Minibinder design against 2-amino-4-hydroxy-6-hydroxymethyldihydropteridine diphosphokinase

The target was 2-amino-4-hydroxy-6-hydroxymethyldihydropteridine diphosphokinase, a folate biosynthesis enzyme from Actinomycetota, or possibly one domain of it. The site was a mostly helical surface bordered by loops and a short stretch of strand. All structures and binding outcomes here came from computation, and none was measured.

Target sequence: MIAAPAVVGLGGNVGDVVAAFRRALQSLDATDGVRVISVSSLLRTAPVGGPEQDDFLNAAVLLAVELEPVELLAVLQALEVAAKRVRAERWGPRTLDLDLLWWADQSLETTALTLPHPGLTERRFALQPLVEVAPSALTGDGRSYADILLTLPSEGVEVIGGPSLVYDPTSTDNGGSESCRT

Starting minibinder, 67 residues: MEDPKEEIFKILDEEFSENEKERRIQLSIYKAIAPYFGDGDKEFIKQYKKLIKLYKKLKKLEEEKKR

In silico complex, binder last:
């Protein structure tokens, strides 16, 4: 089976959201048939019309996937369930959202899912990081997402960290023994 | 003593014995979410069984194309 490129969007509330993103990305990269290719910068999104108190964080990841789209969706749903299982009384991220946004320049419309994600052309918090990791991605009817991004308002969306803040695969293990310079 | 991996393998044998690809996907899901639950957590097995049911539902919905 040939690996297909796919983009997953990540979202979460203020709190330990970066840790939640990193853990989810580590688990995705460890999933058989899934490999992290690159991650976007970290975005902060202000609430509608409001400043800043309960910022939402967003990012995206480009994956190489040897799964069917519904199989990846199942993995994403499993990670979302696991991430909120024991946080009931802890003040951490209110949600961890993992959204399958785009798949290999393909359109798919089933009862289970629609690809590309239909809200993508209207939501800068999802589209901007998608374009960062997949600048050549197209809509189902062949338009450039990069061009569409230029038409969206930029208010309330701020880059607050680079890709290594979101995920750095070289830091997953204690790399001391593996990082021997010789 | 109960080995959670052994119980997982029994579940996979019961649900996916003739579909090695789906069995492998479910094992990958187990590995992906195991760090979230701690060791020997009975809730893990319960949640894993729910996720298998969700997966089967998603596969059924995938086979039902939009009208």
């Amino acid at each position: 089976m040939i690996a297909a490129p796919a983009v997953v969007g990540l979202g979460g509330n203020v709190g330990d959201v970066v840790a939640a993103f990193r853990r989810a990305l580590q688990s995705l990269d460890a999933t058989d048939g899934v490999r992290v290719i690159s991650v976007s910068s970290l975005l902060r999104t202000a609430p509608v019309g409001g400043p800043e108190q309960d910022d939402f964080l967003n990012a995206a990841v480009l994956l190489a996937v040897e799964l069917e789209p519904v199989e990846l969706l199942a993995v994403l749903q499993a990670l979302e369930v696991a991430a909120k299982r024991v946080r009931a009384e802890r003040w951490g991220p209110r949600t961890l959202d993992l959204d399958l946004l785009w798949w290999a320049d393909q359109s798919l419309e089933t009862t289970a899912l629609t690809l590309p994600h239909p809200g993508l052309t209207e939501r800068r918090f999802a589209l901007q990081p998608l374009v960062e990791v997949a600048p050549s991605a197209l809509t189902g009817d062949g338009r450039s997402y990069a061009d569409i991004l230029l038409t969206l308002p930029s208010e309330g969306v701020e880059v607050i960290g680079g890709p290594s803040l979101v995920y750095d695969p070289t830091s997953t293990d204690n790399g001391g023994s593996e990082s021997c310079r010789t | 003593m109960e080995d959670p991996k052994e119980e997982i393998f029994k579940i996979l044998d019961e649900e996916f014995s003739e579909n090695e690809k789906e069995r492998r996907i479910q094992l990958s899901i187990y590995k992906a979410i195991a760090p979230y639950f701690g060791d020997g957590d009975k809730e893990f097995i319960k949640q894993y069984k729910k996720l298998i049911k969700l997966y089967k539902k998603l596969k059924k919905l995938e086979e039902e194309k939009k009208r």

The binder met the target mainly through its second and third helices. Binder I29, I33, L51 and L58 covered a nonpolar patch formed by target L73, A74, V75, A78, L79, V81 and A82, flanked by salt bridges to target E68, E71 and R85. Each design was made from the working design, meaning the best so far, and compared with it.

Y36F+L51R came out far behind the starting design in the prediction. Binder Y36, on helix 2, had rested against target R23, A82 and A83, and binder L51, on helix 3, against target A78 and V81. The variant could not be placed reliably on the target. Removing the hydroxyl or putting a charge on the nonpolar patch could each have been responsible.

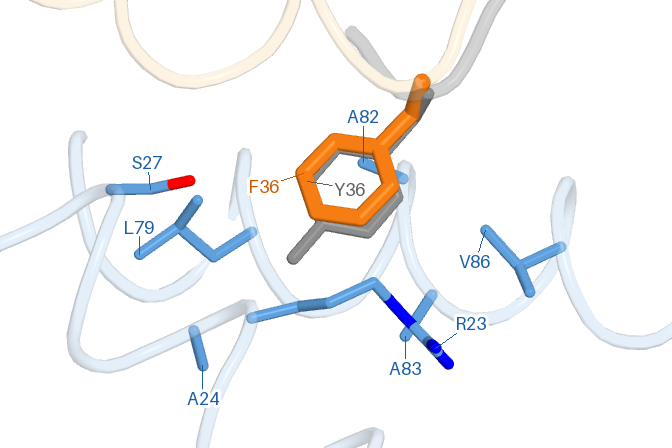
Y36F is shown among target residues including R23, A24 and A82, with the old side chain gray, the new one orange and the target's residues blue. Dashes in these pictures mark polar contacts in a single prediction; some don't hold up in repeat predictions, and the text doesn't count them.

L54Q+L58Y was predicted to bind worse. On helix 3, binder L54 had leaned on target Q77, which glutamine only grazed. Tyrosine at 58 kept target L73 but traded A74 for V70 and A112. The backbone hydrogen bond from binder A32 to target S27 also disappeared, suggesting that the changes disturbed the seating of the neighboring helix.

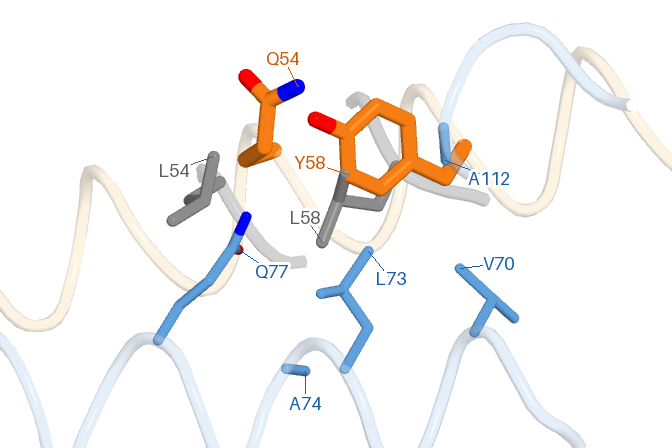
L58Y and L54Q are shown with target V70, L73, A74, Q77 and A112.

Y36E+E64Q was a poorer predicted binder. Glutamate at 36 kept target A82 and reached V86 but lost R23 and A83, while glutamine at loop position 64 gave up a faint contact with target T111. The hydrogen bond to target S27 was lost again. A short acid probably covered this alanine-rich surface less well than an aromatic ring.

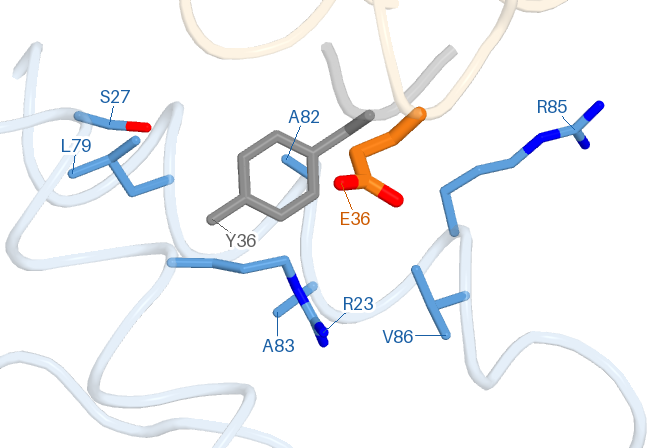
Y36E appears near target R23, A82, A83 and V86.

R24K+Y36R was predicted to diminish binding. Binder position 24, on helix 2, had no lasting target contact before or after. Arginine at 36 still touched target R23 and A82 but lost A83, and it brought a positive charge close to target R23. That repulsion may have outweighed the new contacts formed elsewhere with target W91.

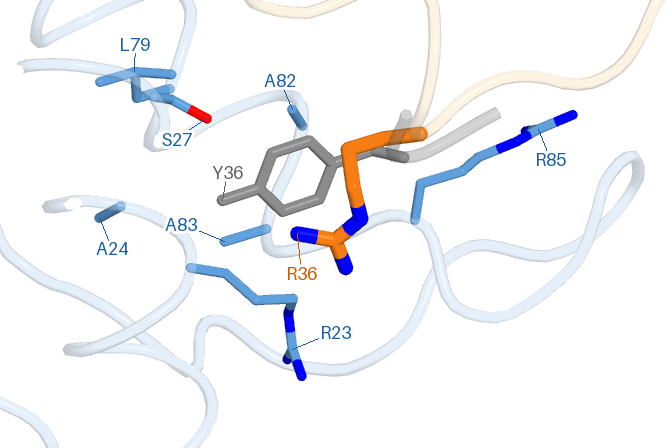
Y36R is drawn with target R23, A82 and A83 among its neighbors.

I29F+L58Y+E62Y was predicted to bind far worse. Phenylalanine at 29, on helix 2, kept target V75 and exchanged A74 for A78. Tyrosine at 58 left target L73 and A74 for A112. Tyrosine at 62, on helix 3, kept target V70 and added L108 and a hydrogen bond to E68. The binder shifted as a whole, plausibly because three bulky rings did not fit the original arrangement.

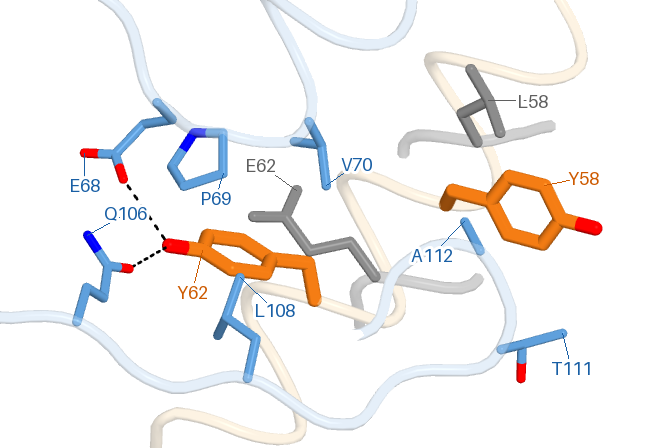
L58Y and E62Y are shown near target E68, V70, L108 and A112.

I33Y+K59Q+K66E fell far behind in the prediction. Binder I33, on helix 2, had nestled among target A78, L79 and A82. Binder K59, on helix 3, had only brushed target V70 and E71, as binder K66 in the end loop had target E109. No dependable complex emerged, but crowding by a large, polar-tipped ring at 33 seemed the likeliest cause.

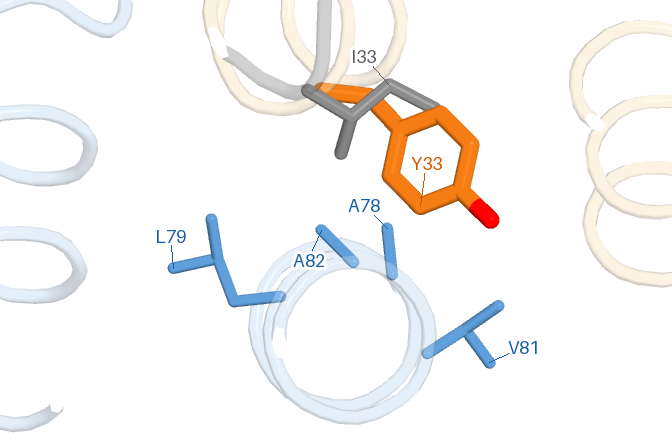
I33Y appears with target A78, L79, V81 and A82.

I29V+I33L was a far poorer predicted binder. Valine at 29 kept target V75 but lost A74, and leucine at 33 kept target A78 and A82 but lost L79. The hydrogen bond to target S27 went too. Both replacements were still aliphatic, which suggested that this patch depended on side-chain length and branching as well as hydrophobicity.

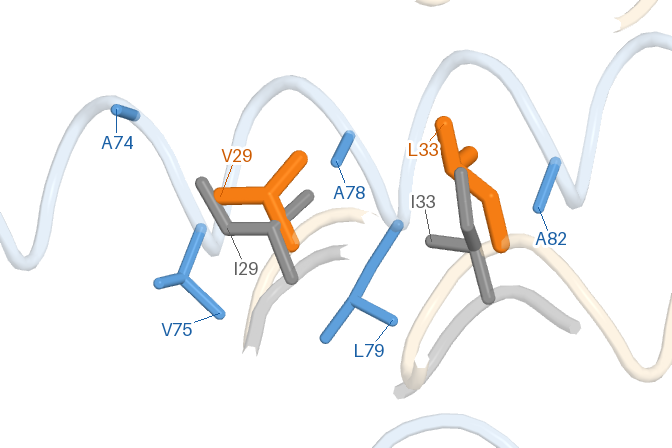
I33L and I29V are drawn with target A74, V75, A78, L79 and A82.

With I33M+F37Y+K59E, the design was predicted to bind worse. Methionine at 33, like leucine, missed target L79. Tyrosine at loop position 37 lay against target R85 as phenylalanine had, while glutamate at 59 put a negative charge beside target E71. Contacts with target A74, V75 and S27 were lost elsewhere, so looser packing and repulsion may both have contributed. The starting sequence remained the working design.

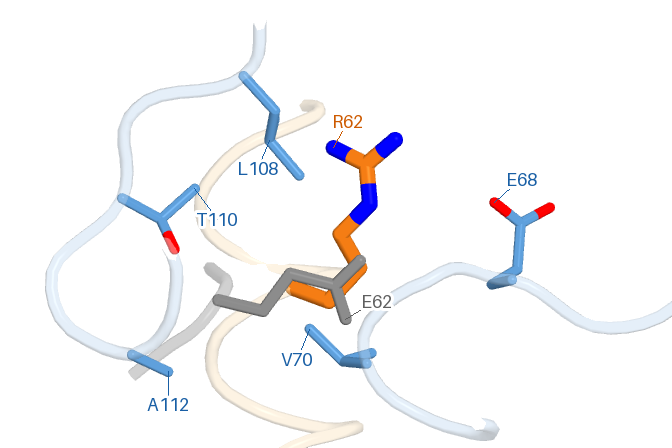
E62R is drawn with target E68, V70, L108, T110 and A112.

That E62R change belonged to a separate design, F37V+E43Q+E62R, made just before I33M+F37Y+K59E and predicted to diminish binding greatly. Binder F37 and E43, the latter on helix 3, had both lain against target R85, and binder E62 against target V70. The variant had no trustworthy binding mode, so weaker contact with target R85 could not be separated from the charge reversal at 62.

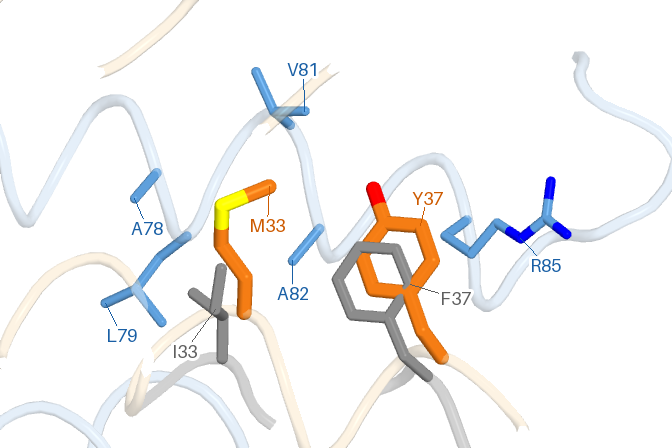
I33M and F37Y appear with target A78, L79, V81, A82 and R85.

K50E+L54R came out ahead in the prediction and became the working design. Binder position 50, on helix 3, stayed clear of the target, and arginine at 54 only skimmed target Q77 and V81, where leucine had sat against Q77. The contacts did not explain the gain. Opposite charges a turn apart can stabilize a helix, which may have happened here.

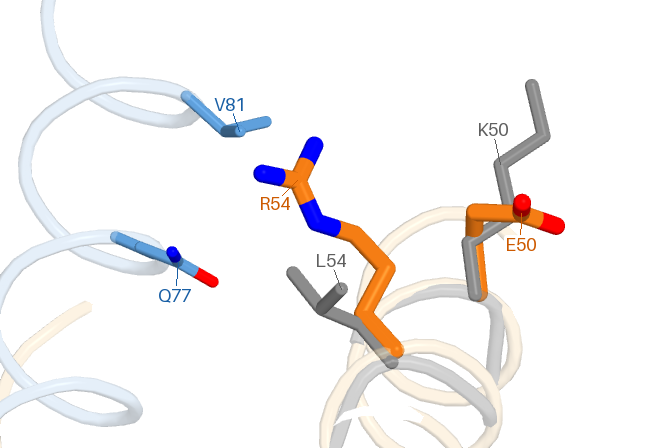
L54R and K50E are shown with target Q77 and V81.

Q26M+E62D was predicted to boost binding, and both changes were carried forward. Binder position 26, on helix 2, made no persistent target contact in either form. Aspartate at 62 stayed against target V70 and added a hydrogen bond to target T110. The shorter acid apparently suited that spacing, though its effect was not isolated.

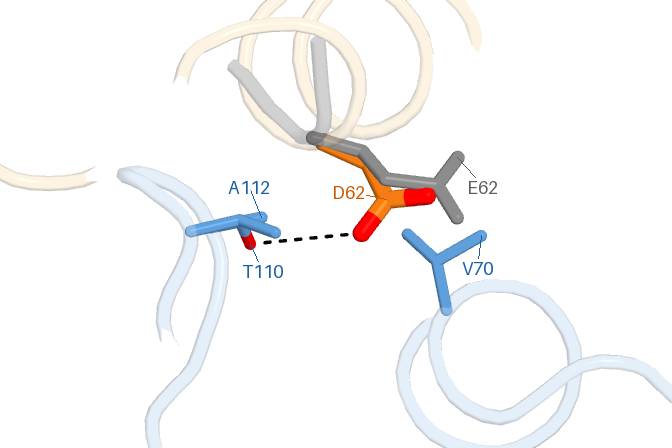
E62D is drawn with target V70, T110 and A112.

I25M+K65E came out behind in the prediction and was dropped. Methionine at 25, on helix 2, kept target E71 and added L67. Glutamate at loop position 65 turned glancing contacts into packing against target T110 and T111, with hydrogen bonds to T111. However, binder L61 lost target A112, and binder D62 and E64 lost hydrogen bonds to target T110 and T111, respectively. The rearrangement may have cost more than it supplied.

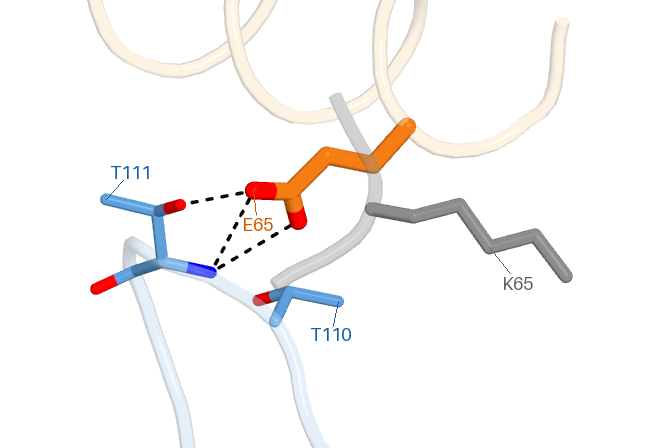
K65E appears with target T110 and T111, with the old binder laid onto the new pose.

S28I+K46E was predicted to bind far worse and was set aside. Binder S28, on helix 2, had originally hydrogen-bonded to the backbone of target D32, though by now it only brushed target T31 and D32. Binder K46, on helix 3, had no regular target partner. The variant found no convincing placement, perhaps because a branched, nonpolar side chain fitted poorly beside that polar loop.

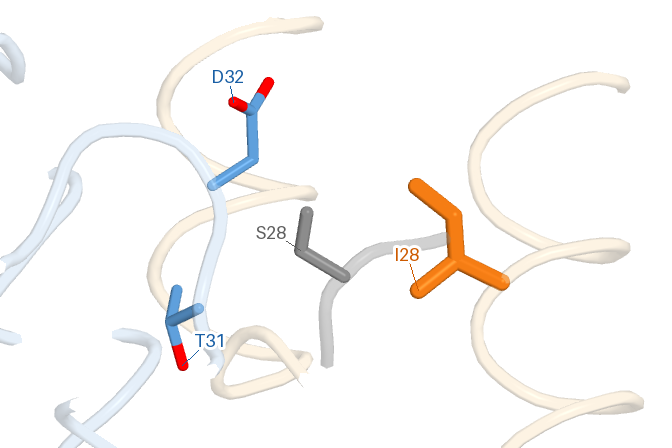
S28I is shown with target T31 and D32, with the variant laid onto the earlier design's pose.

I25M+L61E came out about level in the prediction, so the working design stood. Methionine at 25 again added target L67. Glutamate at 61, on helix 3, kept leucine's contacts with target T111 and A112 and gained a backbone hydrogen bond with T111, while binder D62 lost its bond to target T110. The gains and the loss may have cancelled.

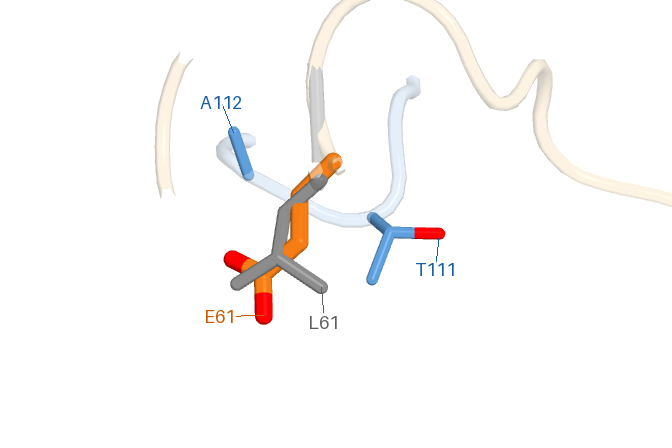
L61E is drawn with target T111 and A112.

D3S+K46E+Q47V was a better predicted binder and was kept. Binder positions 3, on helix 1, and 46 stayed off the target. On helix 3, glutamine at 47 had grazed target V81, whereas valine settled against target R85, possibly along its nonpolar stem. Binder I29 also gained target A78, although binder E43 came near the like-charged target E89. The presence of K46E here pointed to S28I as the likelier cause of that earlier loss.

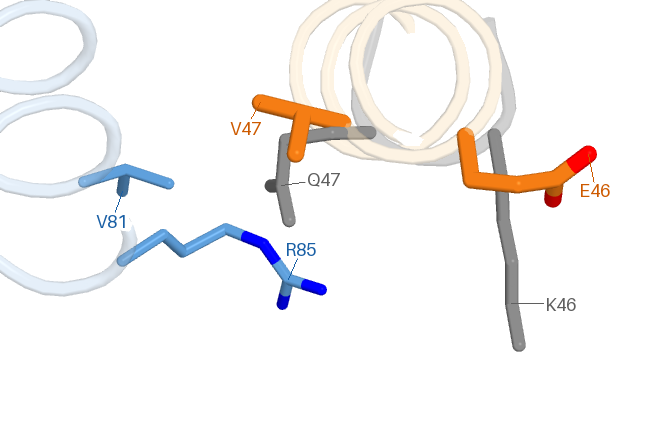
Q47V and K46E appear with target V81 and R85.

The best design overall carried D3S+Q26M+K46E+Q47V+K50E+L54R+E62D. It had a confidently modelled interface and was predicted to bind far better than the start.

Final sequence: MESPKEEIFKILDEEFSENEKERRIMLSIYKAIAPYFGDGDKEFIEVYKELIKRYKKLKKLDEEKKR

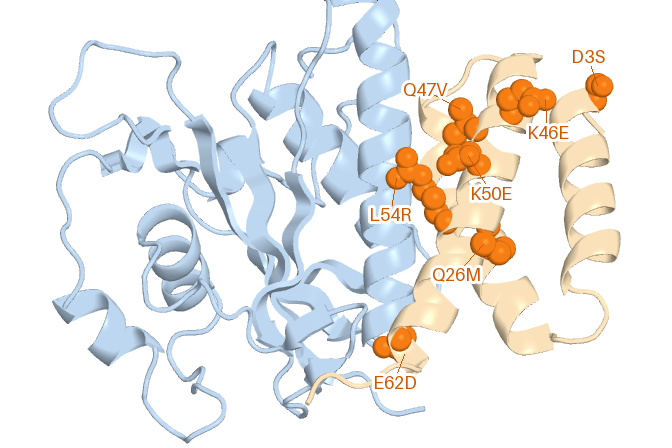
The final complex is shown with the target pale blue, the binder pale orange and the side chains that differ from the start as orange spheres.

For this target, the predictions favored a closely fitted aliphatic core: binder I29 and I33 over target A74, V75, A78, L79 and A82, binder L51 over target A78 and V81, and binder L58 over target V70, L73 and A74. Beside it they favored tyrosine at 36, which in the final model lay against target R23 and the nonpolar patch and hydrogen-bonded to the backbone of target A24. They also favored a small residue at 28 and an intact backbone hydrogen bond from binder A32 to target S27.

At the rim, the favored design paired binder K21 with target E71, set binder E43 and V47 against target R85, and offered target T110 a short acid at 62. Designs with aromatic rings, charge or altered branching in the core, or with any tested replacement of binder Y36, were predicted to bind worse, though each carried several changes. The predicted gains came from leaving the core intact and adjusting its edges and the binder's outer surface.